# A nanobody interface on a Hymenobacter Hpt domain-containing protein

The surface covered by the binder was a helical face of an Hpt domain-containing protein from Hymenobacter, where prolines, leucines and a tyrosine lay among polar and charged side chains. The binder was a 117-residue nanobody (VHH). All structures and outcomes described here were computed, and no affinity was measured.

Target sequence: MPAAYPPDALTPDWSLLEELAGSNPGFIRRILETFLQQAPAHYQAFRAAARAADFPQLAREAHRLRGQLAYFGLANLVSQLEQLEAAAKTADPRALPATEHIAHQLLLVLPLVEARCQRLP

Starting nanobody: QVQLQESGGGLVQPGGSLRLSCAASGSISNFFRMGWYRQAPGKQRELVAAIYLEGVTIYADSVKGRFTISRDNAKNTVYLQMNSLKPEDTAVYYCTALGLYSDDNYWGQGTQVTVSS

The predicted pose of the binder on its target:
Amino acid sequence: MPAAYPPDALTPDWSLLEELAGSNPGFIRRILETFLQQAPAHYQAFRAAARAADFPQLAREAHRLRGQLAYFGLANLVSQLEQLEAAAKTADPRALPATEHIAHQLLLVLPLVEARCQRLP
Amino acid sequence: QVQLQESGGGLVQPGGSLRLSCAASGSISNFFRMGWYRQAPGKQRELVAAIYLEGVTIYADSVKGRFTISRDNAKNTVYLQMNSLKPEDTAVYYCTALGLYSDDNYWGQGTQVTVSS
């Protein structure tokens, strides 16, 4: 009974991180734990920049978050962040409501990242 | 400084229920995430349940369907309702909170839960 959204839109694909981990078994844990630790700062900075209409800051925050999420196979969310970054760079006010949508999606992703971290050896 | 105070632990028979409470000295709306970890003797500390902003929750696989995390903003308290308790749930349970405006991760002192015949 979930909404009609594609289930894969927010479902991580861990295969890239698993491939990169190679012979470094702590690599995935370190990336996931760092992301989880920084999540309040990402969430707060995103919404603060949008509230202030600080487009340069919003572009920087979108760029930073995009880099972290690229490892999680969240292509749809990464694409939304790319579009947000581009809109903010031209001071397009449509970037402002898009930020709230992305911030909510971030909250939905966090439990999935935490669940993966819990299952690591 | 934020202080977290757990209560509600104790001794209970298998199949029983307990409700843990974690009262915060400040408004819980200032926390990005609150939750419960547990540690049994000789084992690593593990996540039990957490609740993020806007009510998004996560549960450990071993407790899904039996435990429910919730919060009461008016009382600045987070609850863990634990049903169908098993001996494997025996542990010290710690309340945690991650600040919204800071990186601070706060921990309570823990409350013992013992599930035993």

Residues are numbered sequentially along each chain, not by an antibody scheme. At each step, a script introduced mutations into the baseline, the best nanobody up to that point.

## Binder loops across the helical face

Step 1 combined Phe32Gly in CDR1 with Gly99Phe in CDR3. Binder Phe32 had rested against target Ala39, Pro40, Tyr43, Leu107 and Leu110, while Gly99 only grazed target Pro40. Predicted binding was much weaker than for the baseline, and the variant could not be placed reliably on the target. Removing a ring that bridged two helices was a plausible cause, although the added bulk at position 99 may also have interfered.

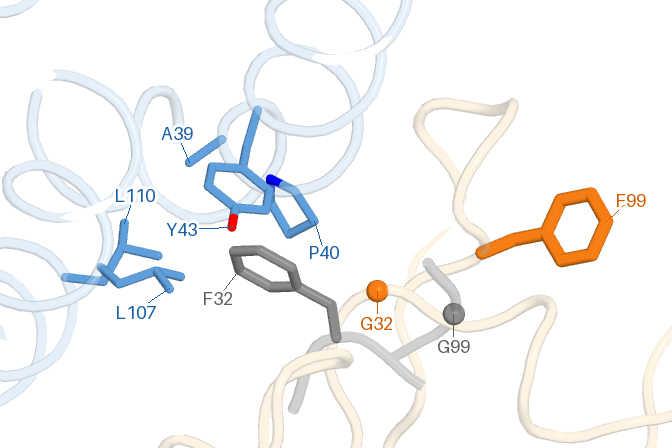
Phe32Gly/Gly99Phe, with old side chains in gray, new ones in orange, and target Ala39, Pro40, Tyr43, Leu107 and Leu110 in blue. Throughout, dashed lines are the polar contacts of just the one model drawn; a bond that most other predictions lack is treated as absent in the text.

Step 2 introduced Glu54Thr/Asp103Gln. In CDR2, Glu54 had hydrogen-bonded to target His104 and lain against Leu107, whereas CDR3 Asp103 merely brushed target Gln37. Upon mutation, the complex was predicted to form far less readily, and no dependable binding geometry emerged. Threonine may have been too short to reach the histidine, but the two mutations were not separated.

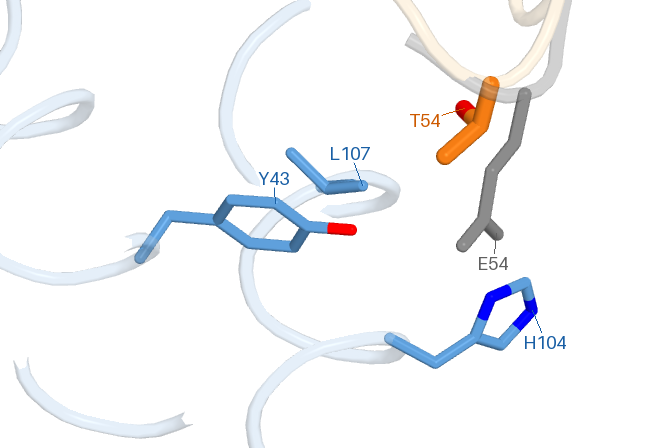
Glu54Thr beside target Tyr43, His104 and Leu107.

Step 3 tested Ile58His/Leu100Phe. CDR2 Ile58 had contacted target Pro111, Glu114 and Ala115, and CDR3 Leu100 had skimmed target Pro40, Tyr43 and Gln44. Carrying these mutations, the modelled complex appeared more stable than the baseline, and both were carried forward. His58 lay against target Pro111 and Ala115, and Phe100 settled onto target Pro40 and Gln44. Elsewhere, binder Phe32 lost contact with target Ala39, as did binder Tyr101 with target Gln44. Flat rings stack well against proline, which could explain a gain at either mutated site.

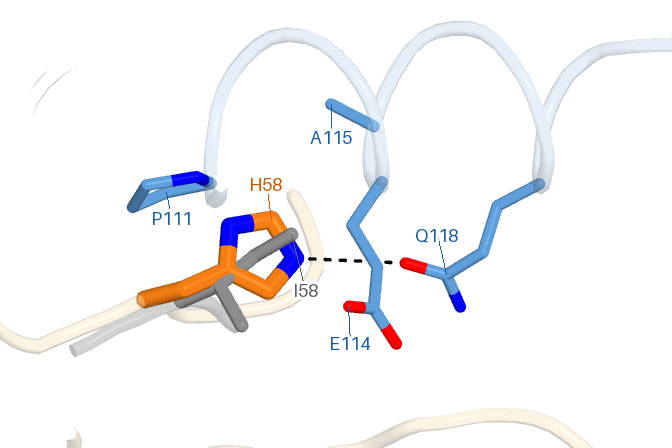
Ile58His with target Pro111, Glu114, Ala115 and Gln118.

Step 4, Gly99Thr/Phe100Tyr, altered the CDR3 glycine at the edge of target Pro40 and the ring covering target Pro40 and Gln44. This variant was a weaker predicted binder than the baseline and was set aside. Tyr100 kept the same partners, Thr99 remained peripheral, and binder Asp103 gained a backbone hydrogen bond with target Gln37. These contacts did not explain the decline.

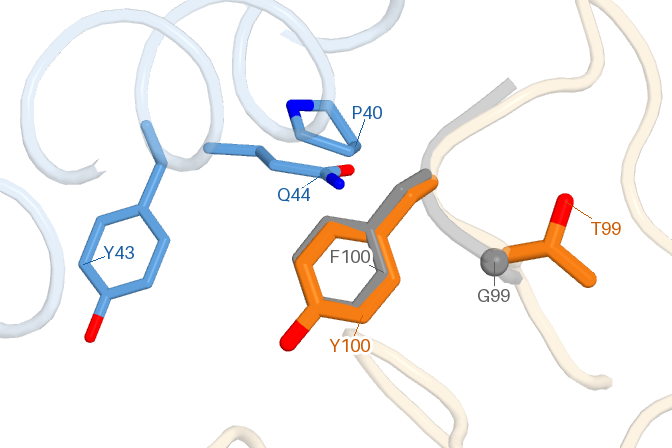
Gly99Thr/Phe100Tyr near target Pro40, Tyr43 and Gln44.

## CDR2 and the surface around target Pro111

Step 5 introduced Tyr52Asn/Leu53Gln. Binder Tyr52 had covered target Leu110 and Pro111 and hydrogen-bonded to Glu114, while binder Leu53 leaned on target Tyr43. The pair was predicted to reduce affinity sharply, leaving the binder's orientation uncertain. Two polar amides were probably poor replacements over this largely nonpolar patch, though their individual effects were unknown.

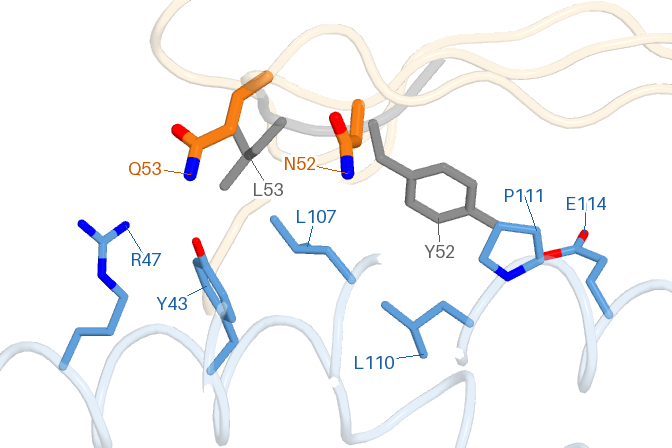
Tyr52Asn/Leu53Gln laid onto the baseline pose, with target Tyr43, Leu110, Pro111 and Glu114 among the residues drawn.

In step 6, Thr57Pro replaced a CDR2 residue that made only glancing contact with target Pro111. The mutation weakened predicted binding and was not kept. Pro57 had no persistent contact with the target. Because proline restricts the backbone and lacks an amide hydrogen, it may have disturbed the strand that presented the neighbouring binder residues Val56 and His58.

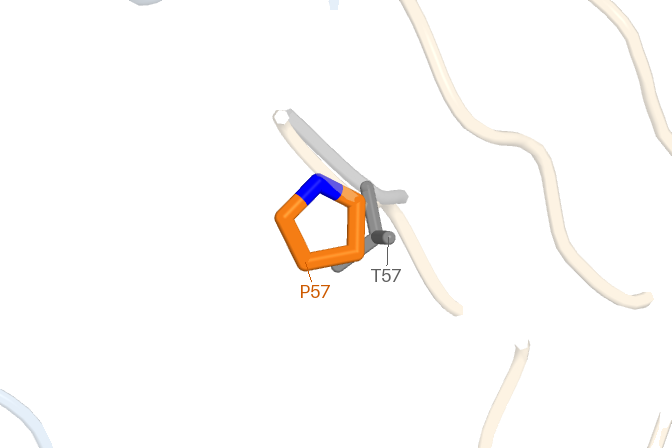
Thr57Pro, with no target residue near enough to be drawn.

Step 7, His58Tyr, exchanged the ring lying against target Pro111 and Ala115. Computed binding was stronger than for the baseline, and Tyr58 was carried forward alongside Phe100. The tyrosine had the same partners as the histidine, so the gain may have come from its larger ring covering them more fully.

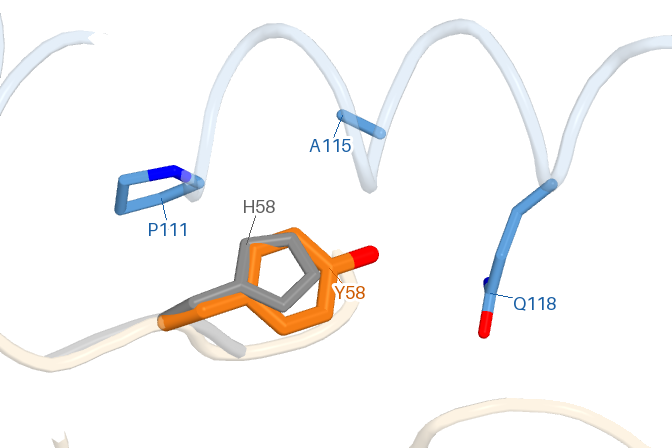
His58Tyr with target Pro111, Ala115 and Gln118.

Step 8, Thr57Asn, again changed the threonine at the margin of target Pro111. The complex was predicted to form about as readily as before, and the baseline retained Thr57. Like proline, Asn57 made no lasting target contact. Its neutral result suggested that the cost of proline had arisen in the backbone, rather than from losing the threonine side chain.

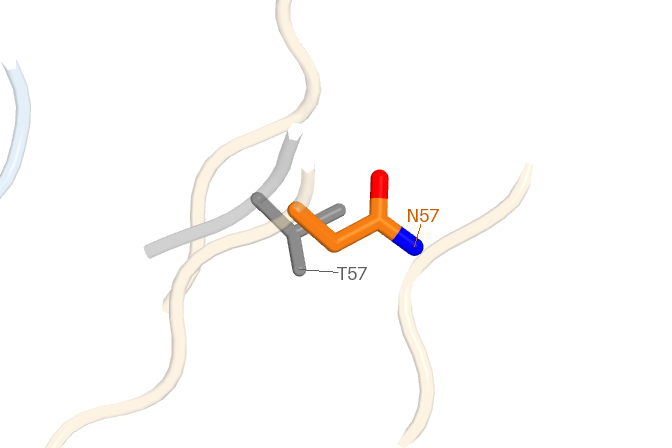
Thr57Asn, with no target residue within drawing distance.

## The surroundings of target Tyr43 and the flanking contacts

Step 9 combined Glu54Gly/Phe100Leu. In this baseline, Glu54 hydrogen-bonded to target Tyr43 and His104, formed a salt bridge with Arg47 and contacted Leu107, while binder Phe100 covered target Pro40 and Gln44. With both mutations, the modelled complex appeared far less stable. Gly54 held no consistent contact, and Leu100 only skimmed target Pro40, Ala41 and Gln44. Both sites had loosened, and either could have driven the loss.

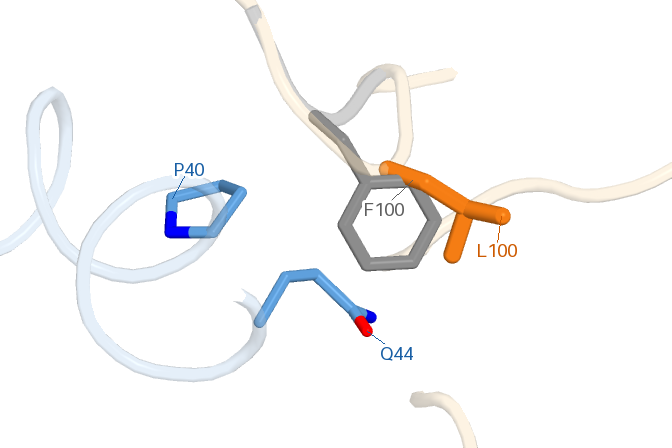
Phe100Leu beside target Pro40 and Gln44.

Step 10, Glu54Phe/Tyr58Trp, replaced the same glutamate together with the tyrosine over target Pro111 and Ala115. The variant was a much weaker predicted binder, with no well-defined placement. Phenylalanine could not supply the hydrogen bonds to target Tyr43 and His104, and tryptophan may have been too bulky, but neither explanation was tested alone.

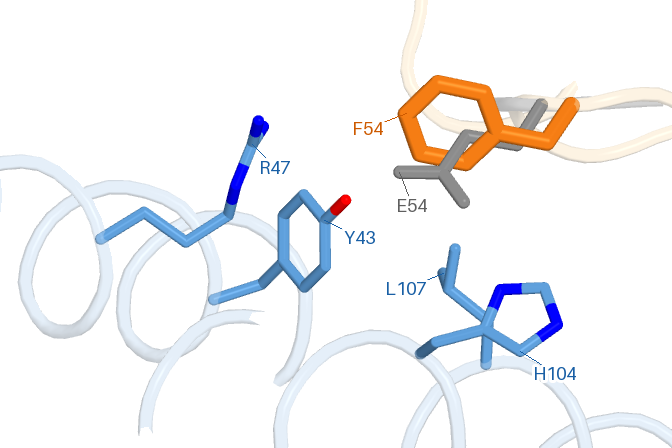
Glu54Phe with target Tyr43, Arg47, His104 and Leu107.

Step 11 introduced Phe32Asn/Leu53Thr. Binder Phe32 had sat among target Pro40, Tyr43, Leu107 and Leu110, and binder Leu53 had also met Tyr43. The mutations were predicted to lower affinity greatly, and new contacts could not be assigned with confidence. Smaller, more polar side chains probably filled this hydrophobic cluster poorly.

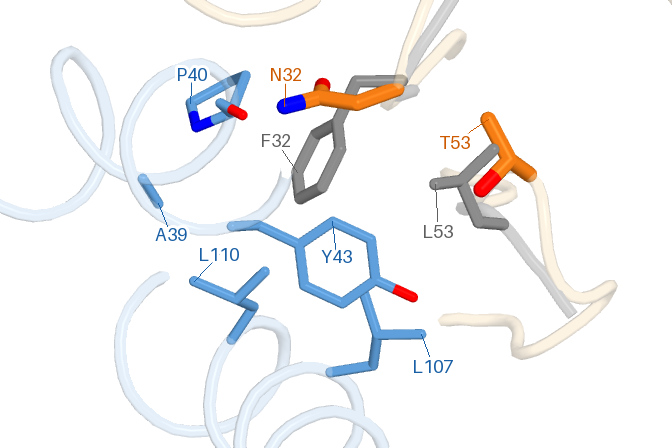
Phe32Asn/Leu53Thr superimposed on the baseline pose, with target Ala39, Pro40, Tyr43, Leu107 and Leu110.

Step 12, Arg33Pro/Gly99Arg, changed the CDR1 arginine that formed a salt bridge with target Glu114 and the glycine bordering target Pro40. It severely weakened predicted binding and gave no reliable arrangement of the complex. The missing charge pair, a proline beside binder Phe32 and crowding at position 99 were all possible causes.

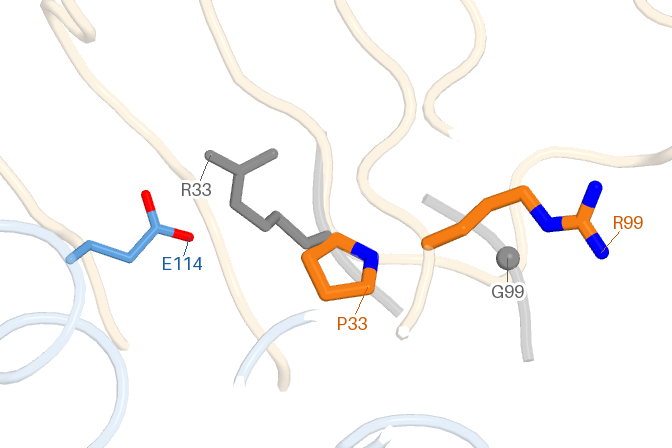
Arg33Pro/Gly99Arg laid onto the baseline pose, with target Glu114.

Step 13 tested Phe32Ile alone, at the site bounded by target Pro40, Tyr43, Leu107 and Leu110. Relative to the baseline, computed binding was much weaker. Ile32 still met target Pro40, Tyr43 and Leu107 but no longer reached Leu110. Hydrophobicity alone therefore seemed insufficient, and the site probably needed the reach and flat shape of the phenyl ring.

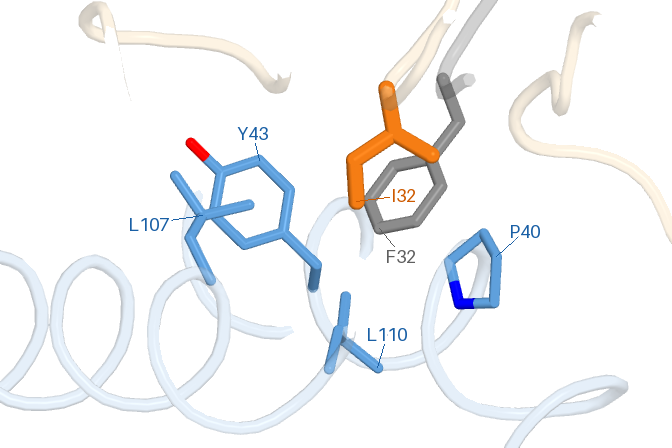
Phe32Ile among target Pro40, Tyr43, Leu107 and Leu110.

Step 14 applied Glu54Gln/Leu98Asn to the baseline, still that of step 7. Binder Glu54 had engaged target Tyr43, Arg47, His104 and Leu107, and CDR3 Leu98 had rested on target Pro40. The complex was predicted to form far more readily, and both mutations were carried forward.

Gln54 kept the hydrogen bonds to target Tyr43 and His104 and the contact with Leu107, but not the salt bridge to Arg47. Asn98 had no steady target partner, while binder Phe100 gained a backbone-to-backbone hydrogen bond with target Ala41. Binder Tyr52 lost its hydrogen bond to target Glu114, and binder Lys64 came near the like-charged target Arg119. A charge at position 54 thus seemed dispensable, and CDR3 may have seated more closely, but the gain could not be assigned to either mutation.

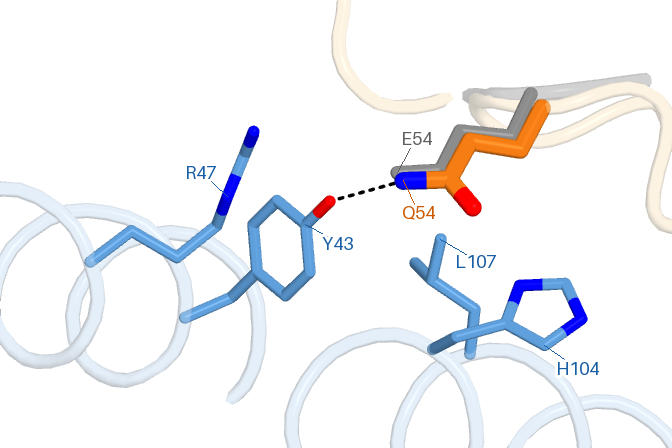
Glu54Gln with target Tyr43, Arg47, His104 and Leu107.

## Binder positions 58 and 100

Step 15, Tyr58His, replaced a ring that now contacted target Glu114 as well as Pro111 and Ala115. Carrying histidine, the modelled complex appeared far less stable than the new baseline, and its geometry was unresolved. Histidine had been compatible with a defined interface in step 3, so the cost of the smaller ring seemed to depend on the rest of the binder. Both direct comparisons favored tyrosine.

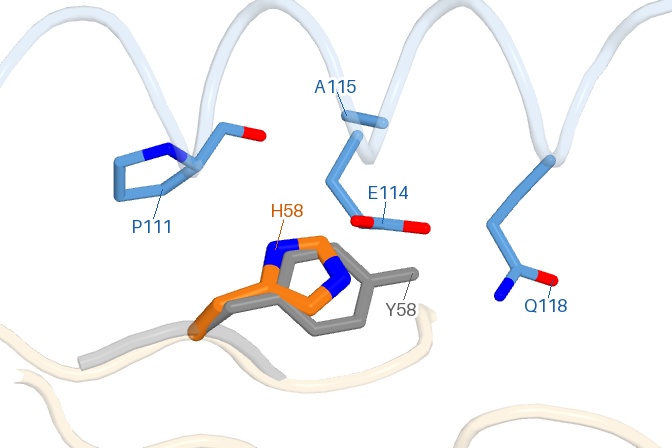
Tyr58His overlaid on the baseline pose, with target Pro111, Glu114, Ala115 and Gln118.

Step 16 introduced Phe100Ile, where phenylalanine had covered target Pro40 and Gln44 and bonded to the backbone of Ala41. The variant was a weaker predicted binder and was not retained. Ile100 kept only the contact with target Gln44. Elsewhere, binder Phe32 regained target Ala39, binder Tyr52 recovered its hydrogen bond to target Glu114, and binder Lys64 moved away from target Arg119. These changes apparently did not offset the loss of the ring on the proline and of the backbone bond.

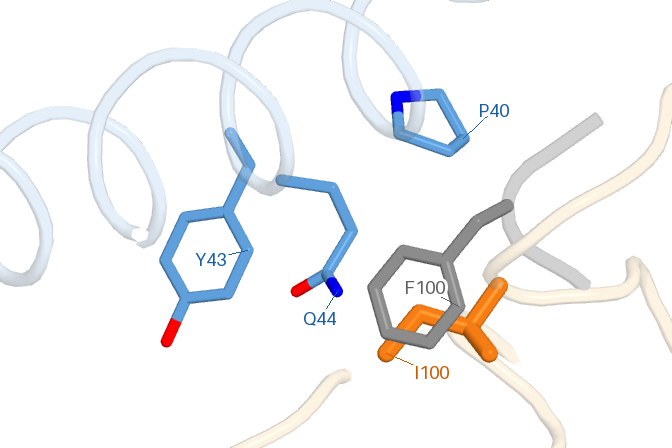
Phe100Ile beside target Pro40, Tyr43 and Gln44.

Step 17, Tyr58Arg/Phe100Tyr, changed both the ring over target Pro111, Glu114 and Ala115 and the ring over target Pro40 and Gln44. The pair was predicted to reduce affinity greatly, and no trustworthy binding mode was found. Either the charged side chain at position 58 or the added hydroxyl at position 100 could have been responsible.

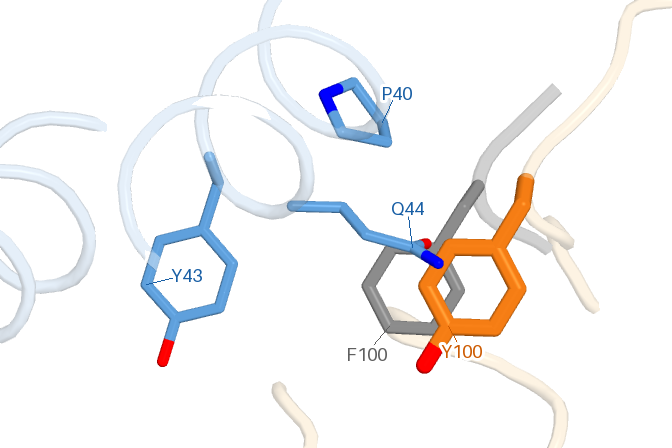
Phe100Tyr in the variant laid onto the baseline pose, with target Pro40, Tyr43 and Gln44.

Step 18 made Tyr58Arg alone, at the same contact with target Pro111, Glu114 and Ala115. It greatly weakened predicted binding and again left the placement uncertain. Arginine was therefore sufficient for a large loss without Phe100Tyr. Despite the nearby target glutamate, a flexible cation probably suited the proline and alanine surface less well than an aromatic ring.

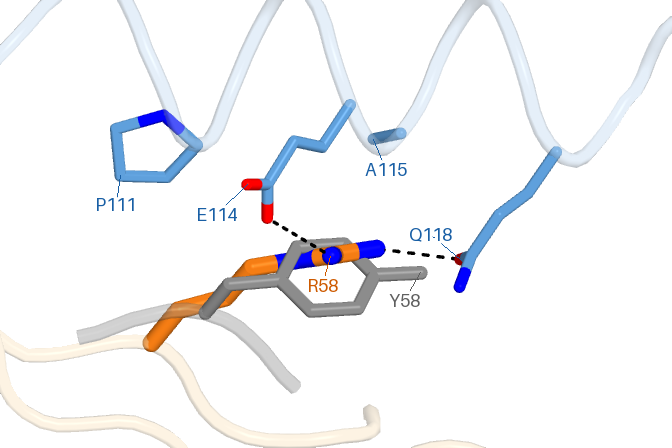
Tyr58Arg with target Pro111, Glu114, Ala115 and Gln118.

## The interface as a whole

The best design was that of step 14, which differed from the start by Glu54Gln/Ile58Tyr/Leu98Asn/Leu100Phe. Its interface was modelled with confidence, and its predicted binding was far stronger than that of the starting nanobody.

Final nanobody: QVQLQESGGGLVQPGGSLRLSCAASGSISNFFRMGWYRQAPGKQRELVAAIYLQGVTYYADSVKGRFTISRDNAKNTVYLQMNSLKPEDTAVYYCTANGFYSDDNYWGQGTQVTVSS

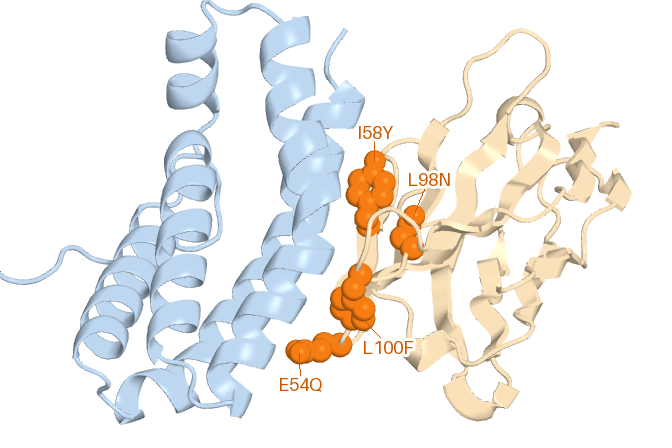
The final complex, with the target in pale blue, the binder in pale orange and the side chains that differ from the start as orange spheres.

The predictions favored aromatic binder residues over the target's prolines and leucines: Phe32 among target Pro40, Tyr43, Leu107 and Leu110, Tyr58 over target Pro111 and Ala115, and Phe100 over target Pro40 and Gln44. Binder Tyr52, Leu53 and Val56 extended this nonpolar cover, while framework Leu47 met target Glu114 and framework Asp61 paired with target Arg119. At binder position 54, the predictions favored a long polar side chain able to hydrogen-bond to target Tyr43 and His104, with glutamine performing best in combination with Asn98.

The single substitutions that the predictions disfavored were isoleucine at binder position 32 or 100, histidine or arginine in place of Tyr58, and proline at position 57, where asparagine was tolerated. Paired mutations also argued, less directly, against smaller or more polar residues at positions 32, 52 and 53, short or nonpolar residues at 54, proline at 33, and replacement of Gly99.